# Nanobody recognition of a lactose-specific IIa component

The target is the lactose-specific IIa component of a sugar phosphotransferase system (PTS) from Erysipelotrichales.

Target sequence: MKQTKEECVITAAMNIILHAGNARNILRDAGKRIAEGQNMDAIAQQLEEARDSILLAHKAQTDILHEEAEGKHIEVTVLFSHAQDTLMTTQSELFFVETLYELEMNRRK

Starting nanobody: QLQLVETGGGLVKPGGSLRLSCVVSGFDLGLHNMAWVRQAPGKELEWVSSISGLFGIKYYEDSVKGRFTISTDNAKNTLYLQMSSLKPEDTAVYYCARAIGGVKYGKFYHWGQGTQVTVSS

Computed backbone of the complex, before any changes:
């Protein structure tokens, strides 16, 4: 089946939200485990899993941006704008949880 | 297949400069935390510098700050370490690695074979 441009943008937005949301869930659990003093090796693995999900969301975003750079008109929807906000805020959460990880590792030394 | 290949090491006099390169294949280095670590003879691995791929933030160990510059060329999937004002204590095998969990205290994975830097008169 052939998708329209609008359906491709909606599909990309849904994939961004899905993958960024998964990363956010992992990050919030990792932050809680840092606060609880849990095993830092396991938490490092959680942070890598969250980064992998963020990178999948980034790929969906990049595929749409590549089409726009090639001169194709891409109409921004409210859903796509929400997806971008979700991705960017989740990236900010990754930064802060990585910072908490570094702080806790430094405290233990 | 994941590969990291370091090049650019050599023998240099104190005060000299070198640029190390790390060519990465098998993943997009521009989206990961990348690091340079080094091992001097008889010593443990020492973190030197990191770059956050998503955030573009550069971090340096205090003894190299102002002398070393980490950078990337994402089109070539290559990590660089520009070293200047080299000192004998910079003598080590230098490795590039992917860092997870953090940038300084994270776990370092996927190391190359390393490149020898020797600073001596």
């Amino acid at each position: 089946m052939k998708q329209t441009k609008e359906e491709c943008v909606i599909t990309a937005a849904m994939n961004i939200i899905l993958h960024a949301g998964n990363a956010r869930n992992i990050l919030r659990d990792a932050g809680k485990r840092i606060a609880e003093g849990q095993n830092m090796d396991a938490i490092a693995q959680q942070l890598e899993e969250a980064r992998d999900s963020i990178l999948l969301a980034h790929k969906a975003q990049t595929d749409i941006l590549h089409e726009e750079a090639e001169g194709k008109h891409i109409e921004v929807t409210v859903l796509f704008s929400h997806a971008q906000d979700t991705l960017m805020t989740t990236q900010s959460e990754l930064f802060f949880v990585e910072t908490l990880y570094e702080l806790e590792m430094n405290r233990r030394k | 297949q994941l590969q990291l290949v370091e090049t650019g090491g050599g023998l240099v006099k104190p005060g000299g400069s070198l640029r190390l390169s790390c060519v990465v294949s098998g993943f997009d280095l521009g989206l990961h935390n990348m690091a340079w670590v080094r091992q001097a003879p008889g010593k443990e691995l020492e973190w030197v510098s990191s770059i956050s791929g998503l955030f573009g933030i550069k971090y340096y160990e205090d003894s190299v700050k102002g002398r070393f510059t980490i950078s990337t060329d994402n089109a070539k999937n290559t990590l660089y370490l520009q070293m200047s004002s080299l000192k004998p204590e910079d003598t080590a095998v230098y490795y590039c690695a992917r860092a997870i969990g953090g940038v300084k205290y994270g776990k370092f994975y996927h190391w190359g074979q390393g490149t020898q830097v020797t600073v001596s008169s």

The site is mostly helical. It combines the target's hydrophobic Leu47, Ile54, Leu55 and Phe95 with its charged Asp41, Glu48, Arg51, Glu98 and Glu102. Numbering runs sequentially along each chain and follows no antibody scheme.

All structures and binding changes here are computed, not measured. Each mutant is made from the running best, initially the starting nanobody, and compared with it.

## Leu for His32, Phe for Leu54

Against the running best, leucine in place of His32 with phenylalanine in place of Leu54 likely wins on predicted binding. In CDR2, Phe54 rests against target Ile54, His58 and Gln91, which leucine only grazed, while in CDR1 Leu32 loosens the contact with target Arg51. The larger ring plausibly fills its patch better, although this mutant cannot apportion the credit. Both replacements carry forward.

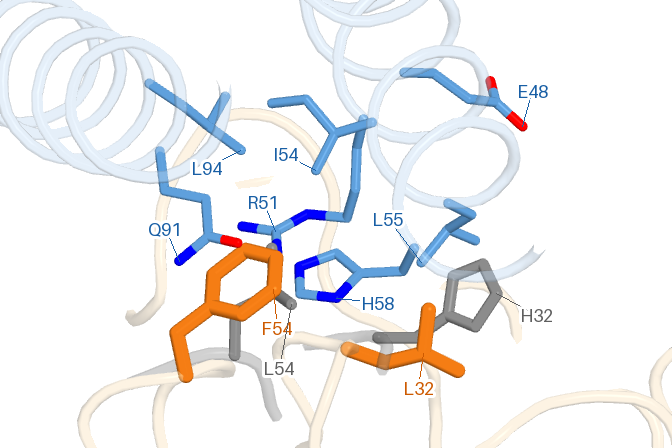
Phenylalanine in place of Leu54 and leucine in place of His32, with old side chains gray, new ones orange, and target residues including Arg51, Ile54, His58 and Gln91 blue. Here and below, any dashes link polar atoms that lie close in one sampled model; some don't hold up in repeat predictions, and the text doesn't count them.

## Ser for Phe54, Met for Gly101, His for Tyr109

Serine in place of Phe54, methionine in place of Gly101 and histidine in place of Tyr109 send predicted binding far down. No reliable complex emerges. Losing the ring that covered target Ile54, His58 and Gln91 may contribute, but so may either CDR3 replacement.

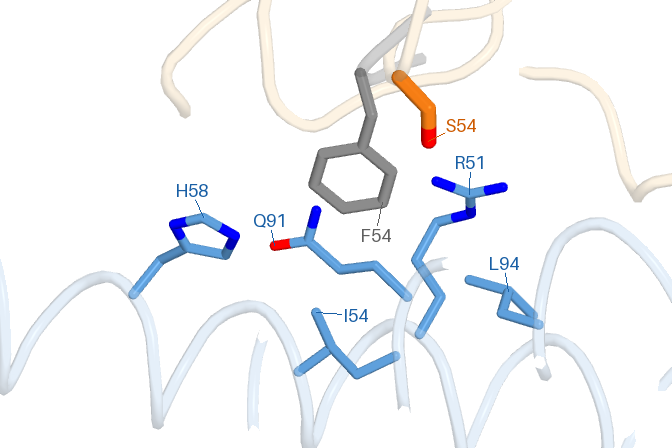
Serine in place of Phe54, overlaid on the earlier pose near target Ile54, His58 and Gln91.

## Thr for Leu31, Asp for Gly53

Threonine in place of Leu31 with aspartate in place of Gly53 probably brings a large loss in predicted affinity. The binder's position becomes uncertain. Leu31 lay against target Leu55 and His58, and a shorter, more polar side chain may cover them poorly, though the aspartate could equally be responsible.

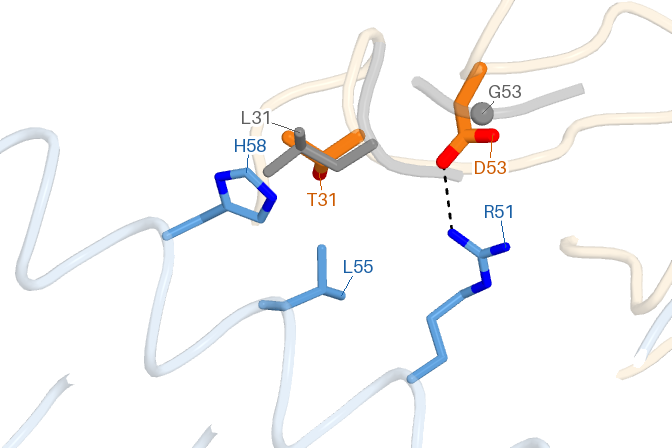
Threonine in place of Leu31 and aspartate in place of Gly53, with target Arg51, Leu55 and His58.

## His for Gly102

The binder bearing histidine in place of Gly102 is predicted to engage the target far less tightly than the running best does. The glycine only brushed target Tyr101 and Glu102, and the mutant has no dependable contacts to explain the drop. CDR3, with its present sequence, may accommodate the ring poorly.

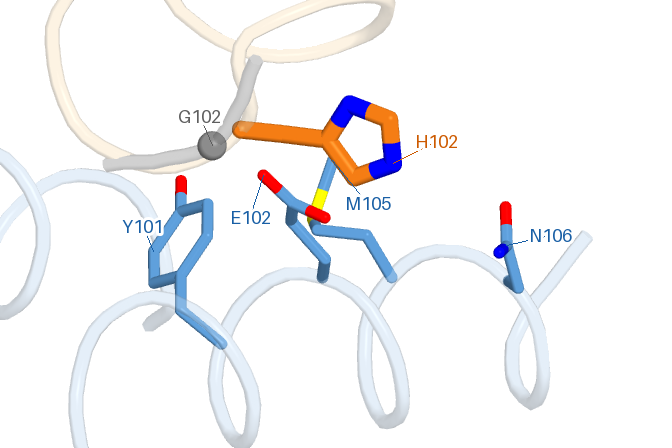
Histidine in place of Gly102, with target Tyr101, Glu102, Met105 and Asn106.

## Lys for Gly53

Taken alone, lysine in place of Gly53 may well make modelled binding much weaker. The mutant cannot be placed with confidence. Gly53 sat just within reach of target Arg51, so a long, positive side chain could bring both crowding and repulsion.

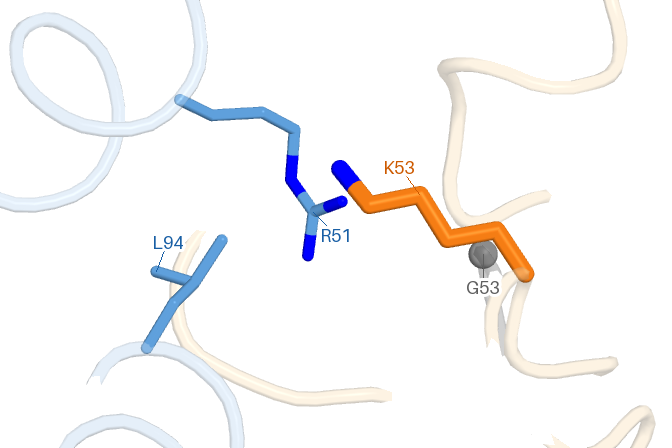
Lysine in place of Gly53, overlaid on the earlier pose near target Arg51 and Leu94.

## Gln for Leu32, Lys for Ile100, Ile for Lys107

Glutamine in place of Leu32, lysine in place of Ile100 and isoleucine in place of Lys107 together likely lose heavily on predicted binding. Ile100 met target Ala44 and Glu48, and Lys107 also leaned on that alanine. Exchanging hydrophobic and charged groups may spoil this packing, but no trustworthy structure shows it.

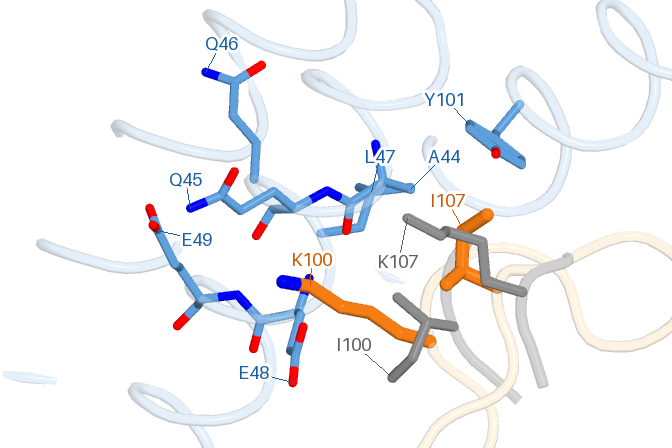
Lysine in place of Ile100 and isoleucine in place of Lys107, overlaid on the earlier pose near target Ala44, Glu48 and Tyr101.

## His for Leu32, His for Gly102, Gly for Val103

With histidine in place of Leu32, histidine in place of Gly102 and glycine in place of Val103, predicted binding goes up. The restored His32 again lies against target Arg51. His102 reaches target Phe95, and the backbones of binder residues 102 and 103 hydrogen-bond to target Glu102.

His102 was costly on its own, so its effect depends on context. A neighbouring glycine may give the loop freedom to seat the ring, though His32 may also contribute. All three replacements carry forward.

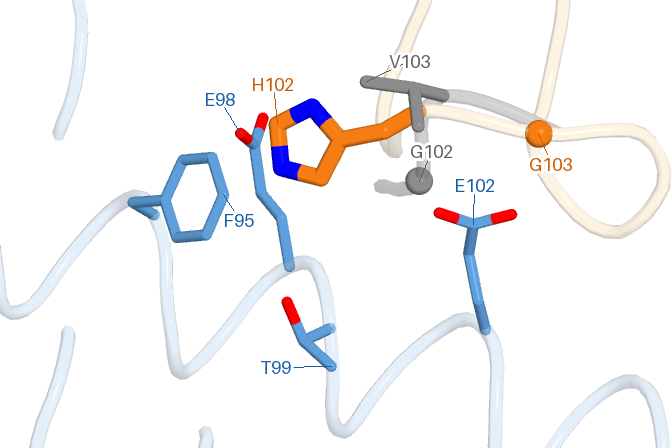
Histidine in place of Gly102 and glycine in place of Val103, with the old binder overlaid on the new pose near target Phe95, Glu98 and Glu102.

## Asn for Gly101, Arg for Tyr105

Asparagine in place of Gly101 with arginine in place of Tyr105 probably means a large loss in computed affinity. Arg105 lacks the tyrosine's hydrogen bond to target Asn106 and brings positive charge near target Lys109. Asn101 now meets target Glu102, but backbone bonding to that glutamate shifts from binder His102 and Gly103 to Lys104. Repulsion and a displaced loop are both plausible causes.

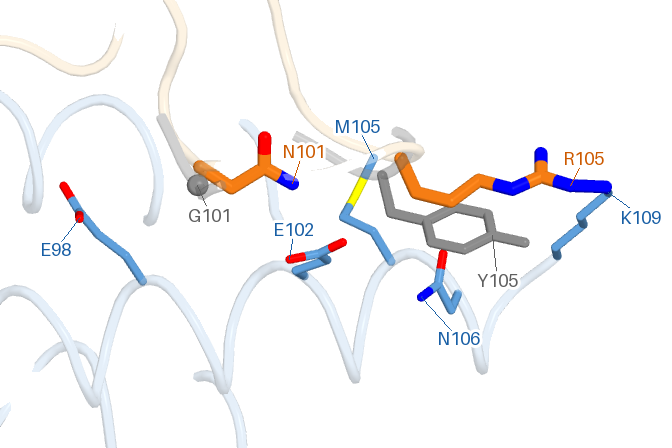
Arginine in place of Tyr105 and asparagine in place of Gly101, with target Glu102, Asn106 and Lys109.

## Trp for Phe55

The binder bearing tryptophan in place of Phe55 is expected to engage the target about as tightly as the running best does. Either CDR2 ring covers target Gln91, Ser92 and Phe95. Tryptophan also reaches target Met88, apparently without net benefit, and Phe55 stays.

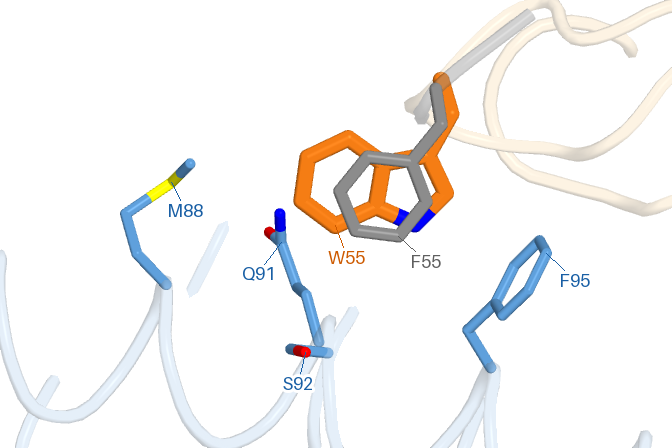
Tryptophan in place of Phe55, with target Met88, Gln91, Ser92 and Phe95.

## Val for Tyr109

Taken alone, valine in place of Tyr109 may well tighten predicted binding. Tyrosine packed against and hydrogen-bonded to target Glu48, which valine scarcely reaches, so the local contacts do not explain the gain. Elsewhere, binder Ile100 gains target Leu47, His102 bonds to the backbone of target Phe95, and the Tyr105 backbone bonds to target Glu102. Valine may let CDR3 settle better, and it carries forward.

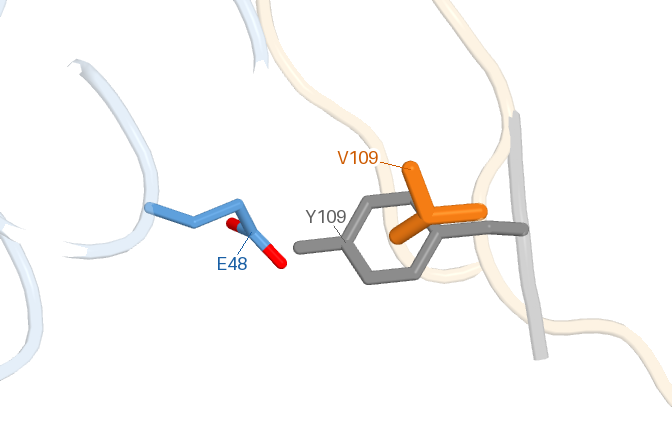
Valine in place of Tyr109, beside target Glu48.

## Phe for His102

Against the running best, phenylalanine in place of His102 likely loses on predicted binding. The new ring still contacts target Phe95 and Glu98. Lacking nitrogens, however, it cannot repeat histidine's hydrogen bonds to that glutamate and the Phe95 backbone, which suggests that this spot rewards polarity as well as shape.

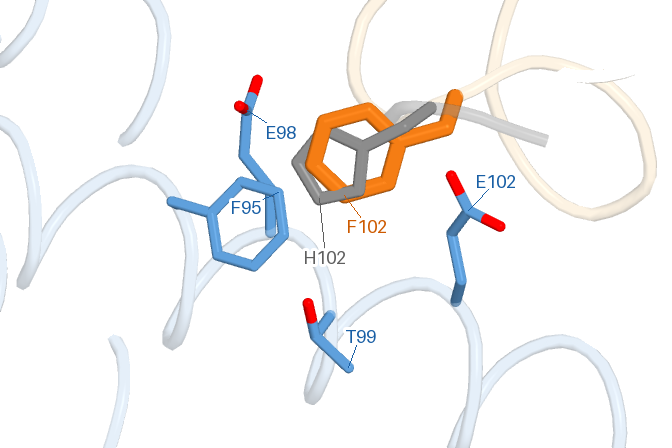
Phenylalanine in place of His102, with target Phe95, Glu98, Thr99 and Glu102.

## Met for Asn33

Methionine in place of Asn33 takes computed binding sharply down. The CDR1 asparagine hydrogen-bonded to target Glu98, whereas methionine merely skims target Arg51. Binder Phe54 also slips off target Ile54 and Leu55. The short amide probably both satisfies the carboxylate and helps keep neighbouring contacts aligned.

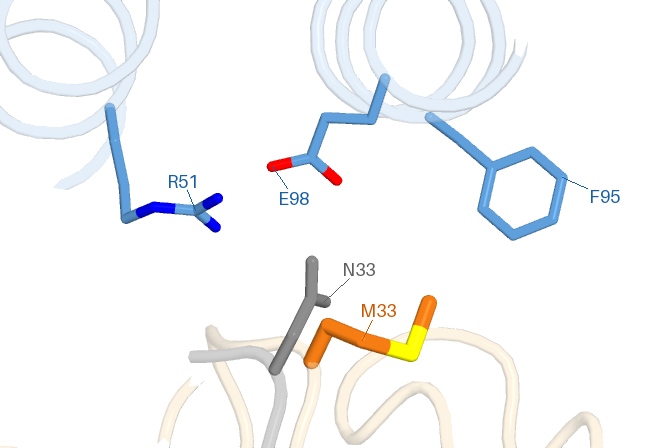
Methionine in place of Asn33, with target Arg51, Phe95 and Glu98.

## Leu for Phe54, Phe for His102

Leucine in place of Phe54 with phenylalanine in place of His102 probably gives a large loss in predicted affinity. Histidine's side-chain hydrogen bonds vanish again, and Leu54 keeps target Gln91 but gives up target Ile54 and Leu55. Since Phe102 alone costs less, the comparison points to a contribution from the ring at binder position 54.

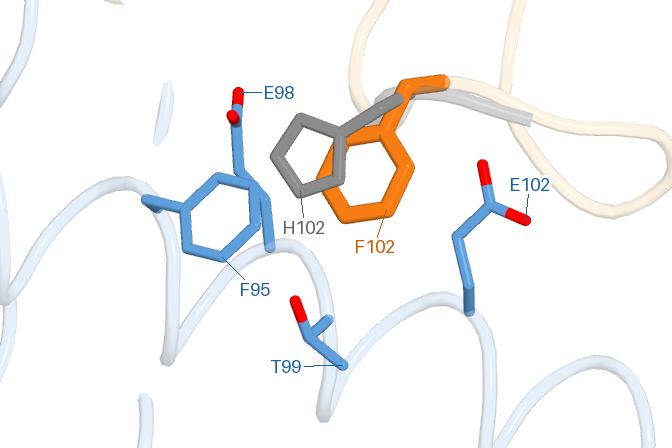
Phenylalanine in place of His102, among target Phe95, Glu98, Thr99 and Glu102.

## Gly for His102, Asp for Tyr105

The binder bearing glycine in place of His102 and aspartate in place of Tyr105 is modelled as engaging far less tightly than the running best. Gly102 retains only the backbone bond to target Glu102. Asp105 forms a salt bridge with target Lys109 but drops the hydrogen bonds to target Asn106 and Glu102. The new charge pair seems unable to repay the combined losses.

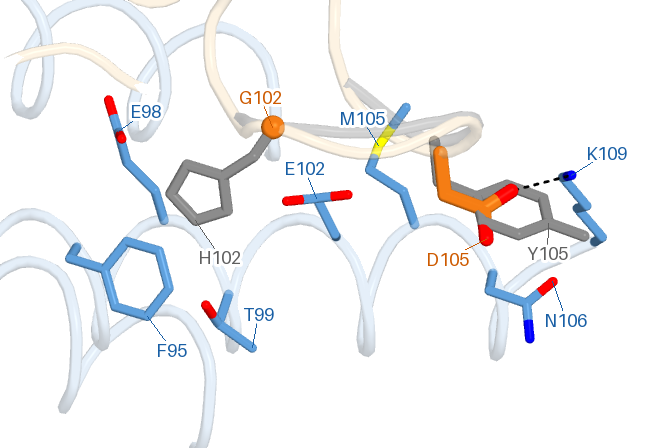
Aspartate in place of Tyr105 and glycine in place of His102, with target Phe95, Glu102, Asn106 and Lys109.

## Trp for Lys107

Taken alone, tryptophan in place of Lys107 may well weaken predicted binding greatly. Lysine paired with target Asp41 and lay along target Tyr101, while the mutant finds no convincing placement. A bulky neutral ring cannot supply that salt bridge and may also fit poorly.

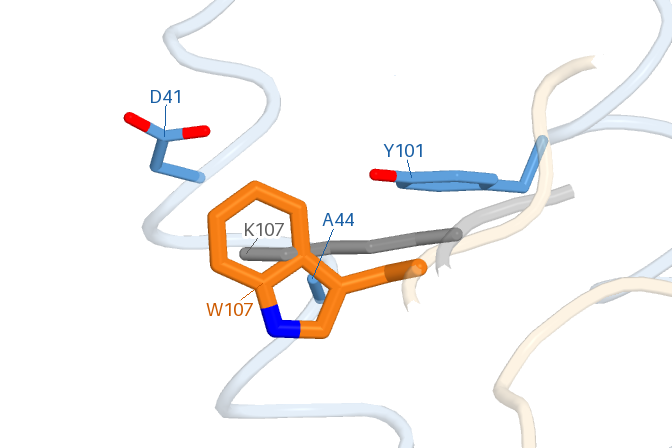
Tryptophan in place of Lys107, with target Asp41, Ala44 and Tyr101.

## Asn for Tyr105, Glu for Val109

Against the running best, asparagine in place of Tyr105 with glutamate in place of Val109 likely loses on computed binding. Asn105 keeps a hydrogen bond to target Lys109 but not those to target Asn106 and Glu102. Glu109 puts negative charge beside target Glu48, whose salt bridge to binder Arg98 disappears. Either replacement could account for the decline.

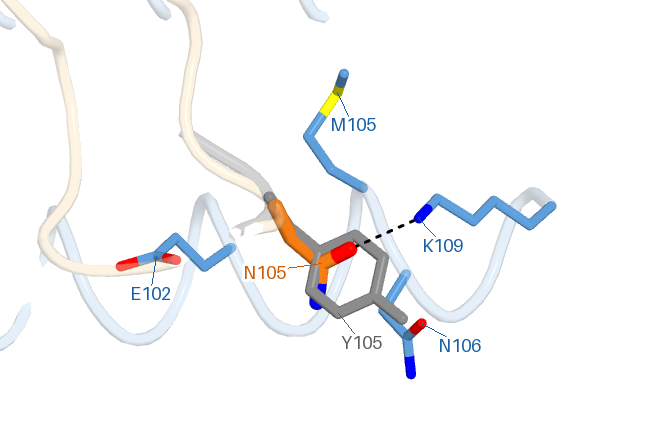
Asparagine in place of Tyr105, with target Glu102, Met105, Asn106 and Lys109.

## Val for Leu31, Ala for Ile100, Asn for Lys104

With valine in place of Leu31, alanine in place of Ile100 and asparagine in place of Lys104, predicted binding falls steeply. The bound arrangement is unresolved. Lys104 made little contact, whereas Ile100 spanned target Ala44, Leu47, Glu48 and Tyr101, and Leu31 covered target Leu55 and His58. Shortening the hydrophobic side chains is the likelier, though unproven, cause.

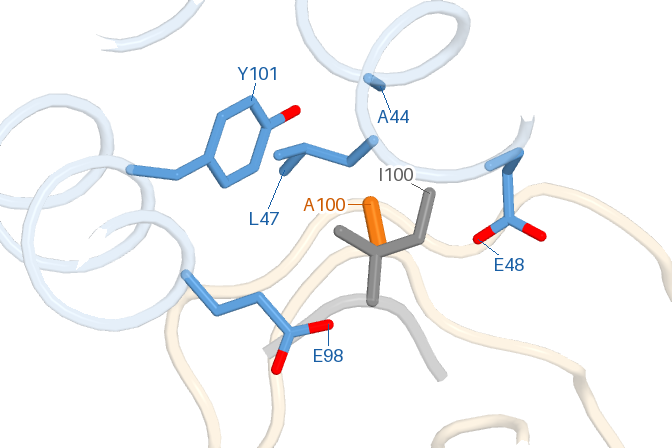
Alanine in place of Ile100, with target Ala44, Leu47, Glu48 and Tyr101.

## Leu for Phe54, Ile for His102, Asn for Lys107

Leucine in place of Phe54, isoleucine in place of His102 and asparagine in place of Lys107 probably cause a large loss in modelled affinity. No credible complex results. The binder surrenders an aromatic ring, a hydrogen-bonding ring and its partner for target Asp41 at once, so their separate costs are unknown.

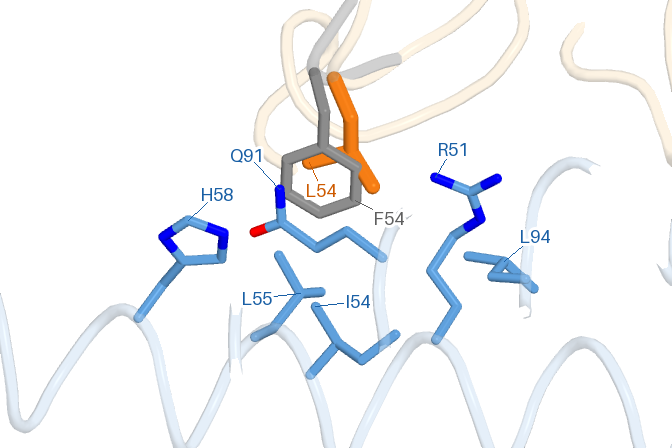
Leucine in place of Phe54, with target Ile54, Leu55, His58 and Gln91.

## Pro for Leu31, Ile for Gly106

The binder bearing proline in place of Leu31 and isoleucine in place of Gly106 is predicted to engage much less tightly than the running best. Pro31 preserves the contacts with target Arg51 and Leu55 but not His58, and Ile106 lacks glycine's backbone bond to target Glu102. Both replacements restrict backbone geometry, and either may distort its loop.

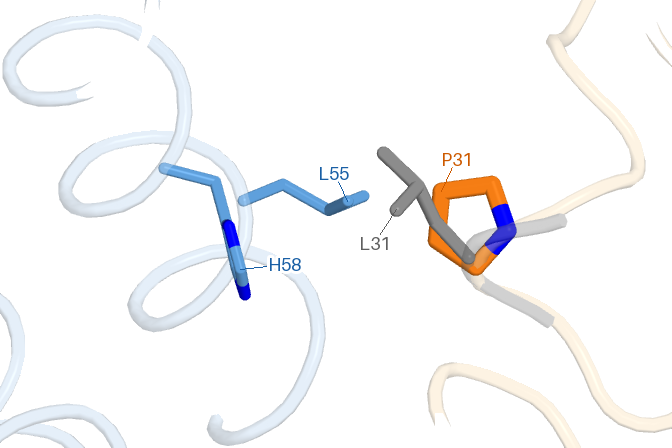
Proline in place of Leu31, with target Leu55 and His58.

## The resulting design

The best design overall is the mutant that introduces valine in place of Tyr109, and it is predicted to bind far better than the starting nanobody. It also carries Phe54, His102 and Gly103, with position 32 back to histidine, and its interface is modelled with confidence.

Final sequence: QLQLVETGGGLVKPGGSLRLSCVVSGFDLGLHNMAWVRQAPGKELEWVSSISGFFGIKYYEDSVKGRFTISTDNAKNTLYLQMSSLKPEDTAVYYCARAIGHGKYGKFVHWGQGTQVTVSS

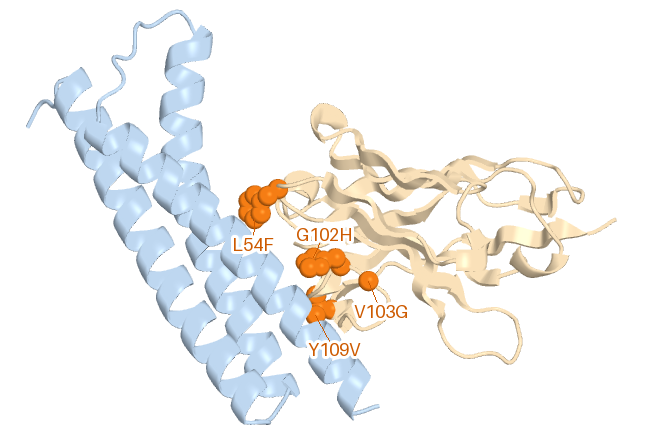
The final complex, with the target pale blue, the binder pale orange and side chains that differ from the start as orange spheres.

## What this target wants from a binder

The predictions favor substantial hydrophobic side chains on the helical surface. Binder Leu31 covers target Leu55 and His58, Phe54 covers target Ile54, Leu55 and Gln91, and Ile100 sits among target Ala44, Leu47 and Tyr101. Phenylalanine or tryptophan at binder position 55 serves against target Phe95.

They also favor polar partners for the target's acids: binder Asn33 and His102 for Glu98, binder Lys107 for Asp41, binder Arg98 for Glu48, and the CDR3 backbone for Glu102. In the binder, His102 is favored in the company of Gly103 and His32, valine is preferred to tyrosine at 109, and Tyr105 supplies packing and hydrogen bonds to target Asn106 and Lys109.

Single replacements argue against lysine at binder position 53 and against trading Asn33, His102 or Lys107 for hydrophobic side chains. Combined replacements suggest, less firmly, avoiding shorter residues at 31 and 100, bulk at 106, and like charges beside target Glu48 or Lys109.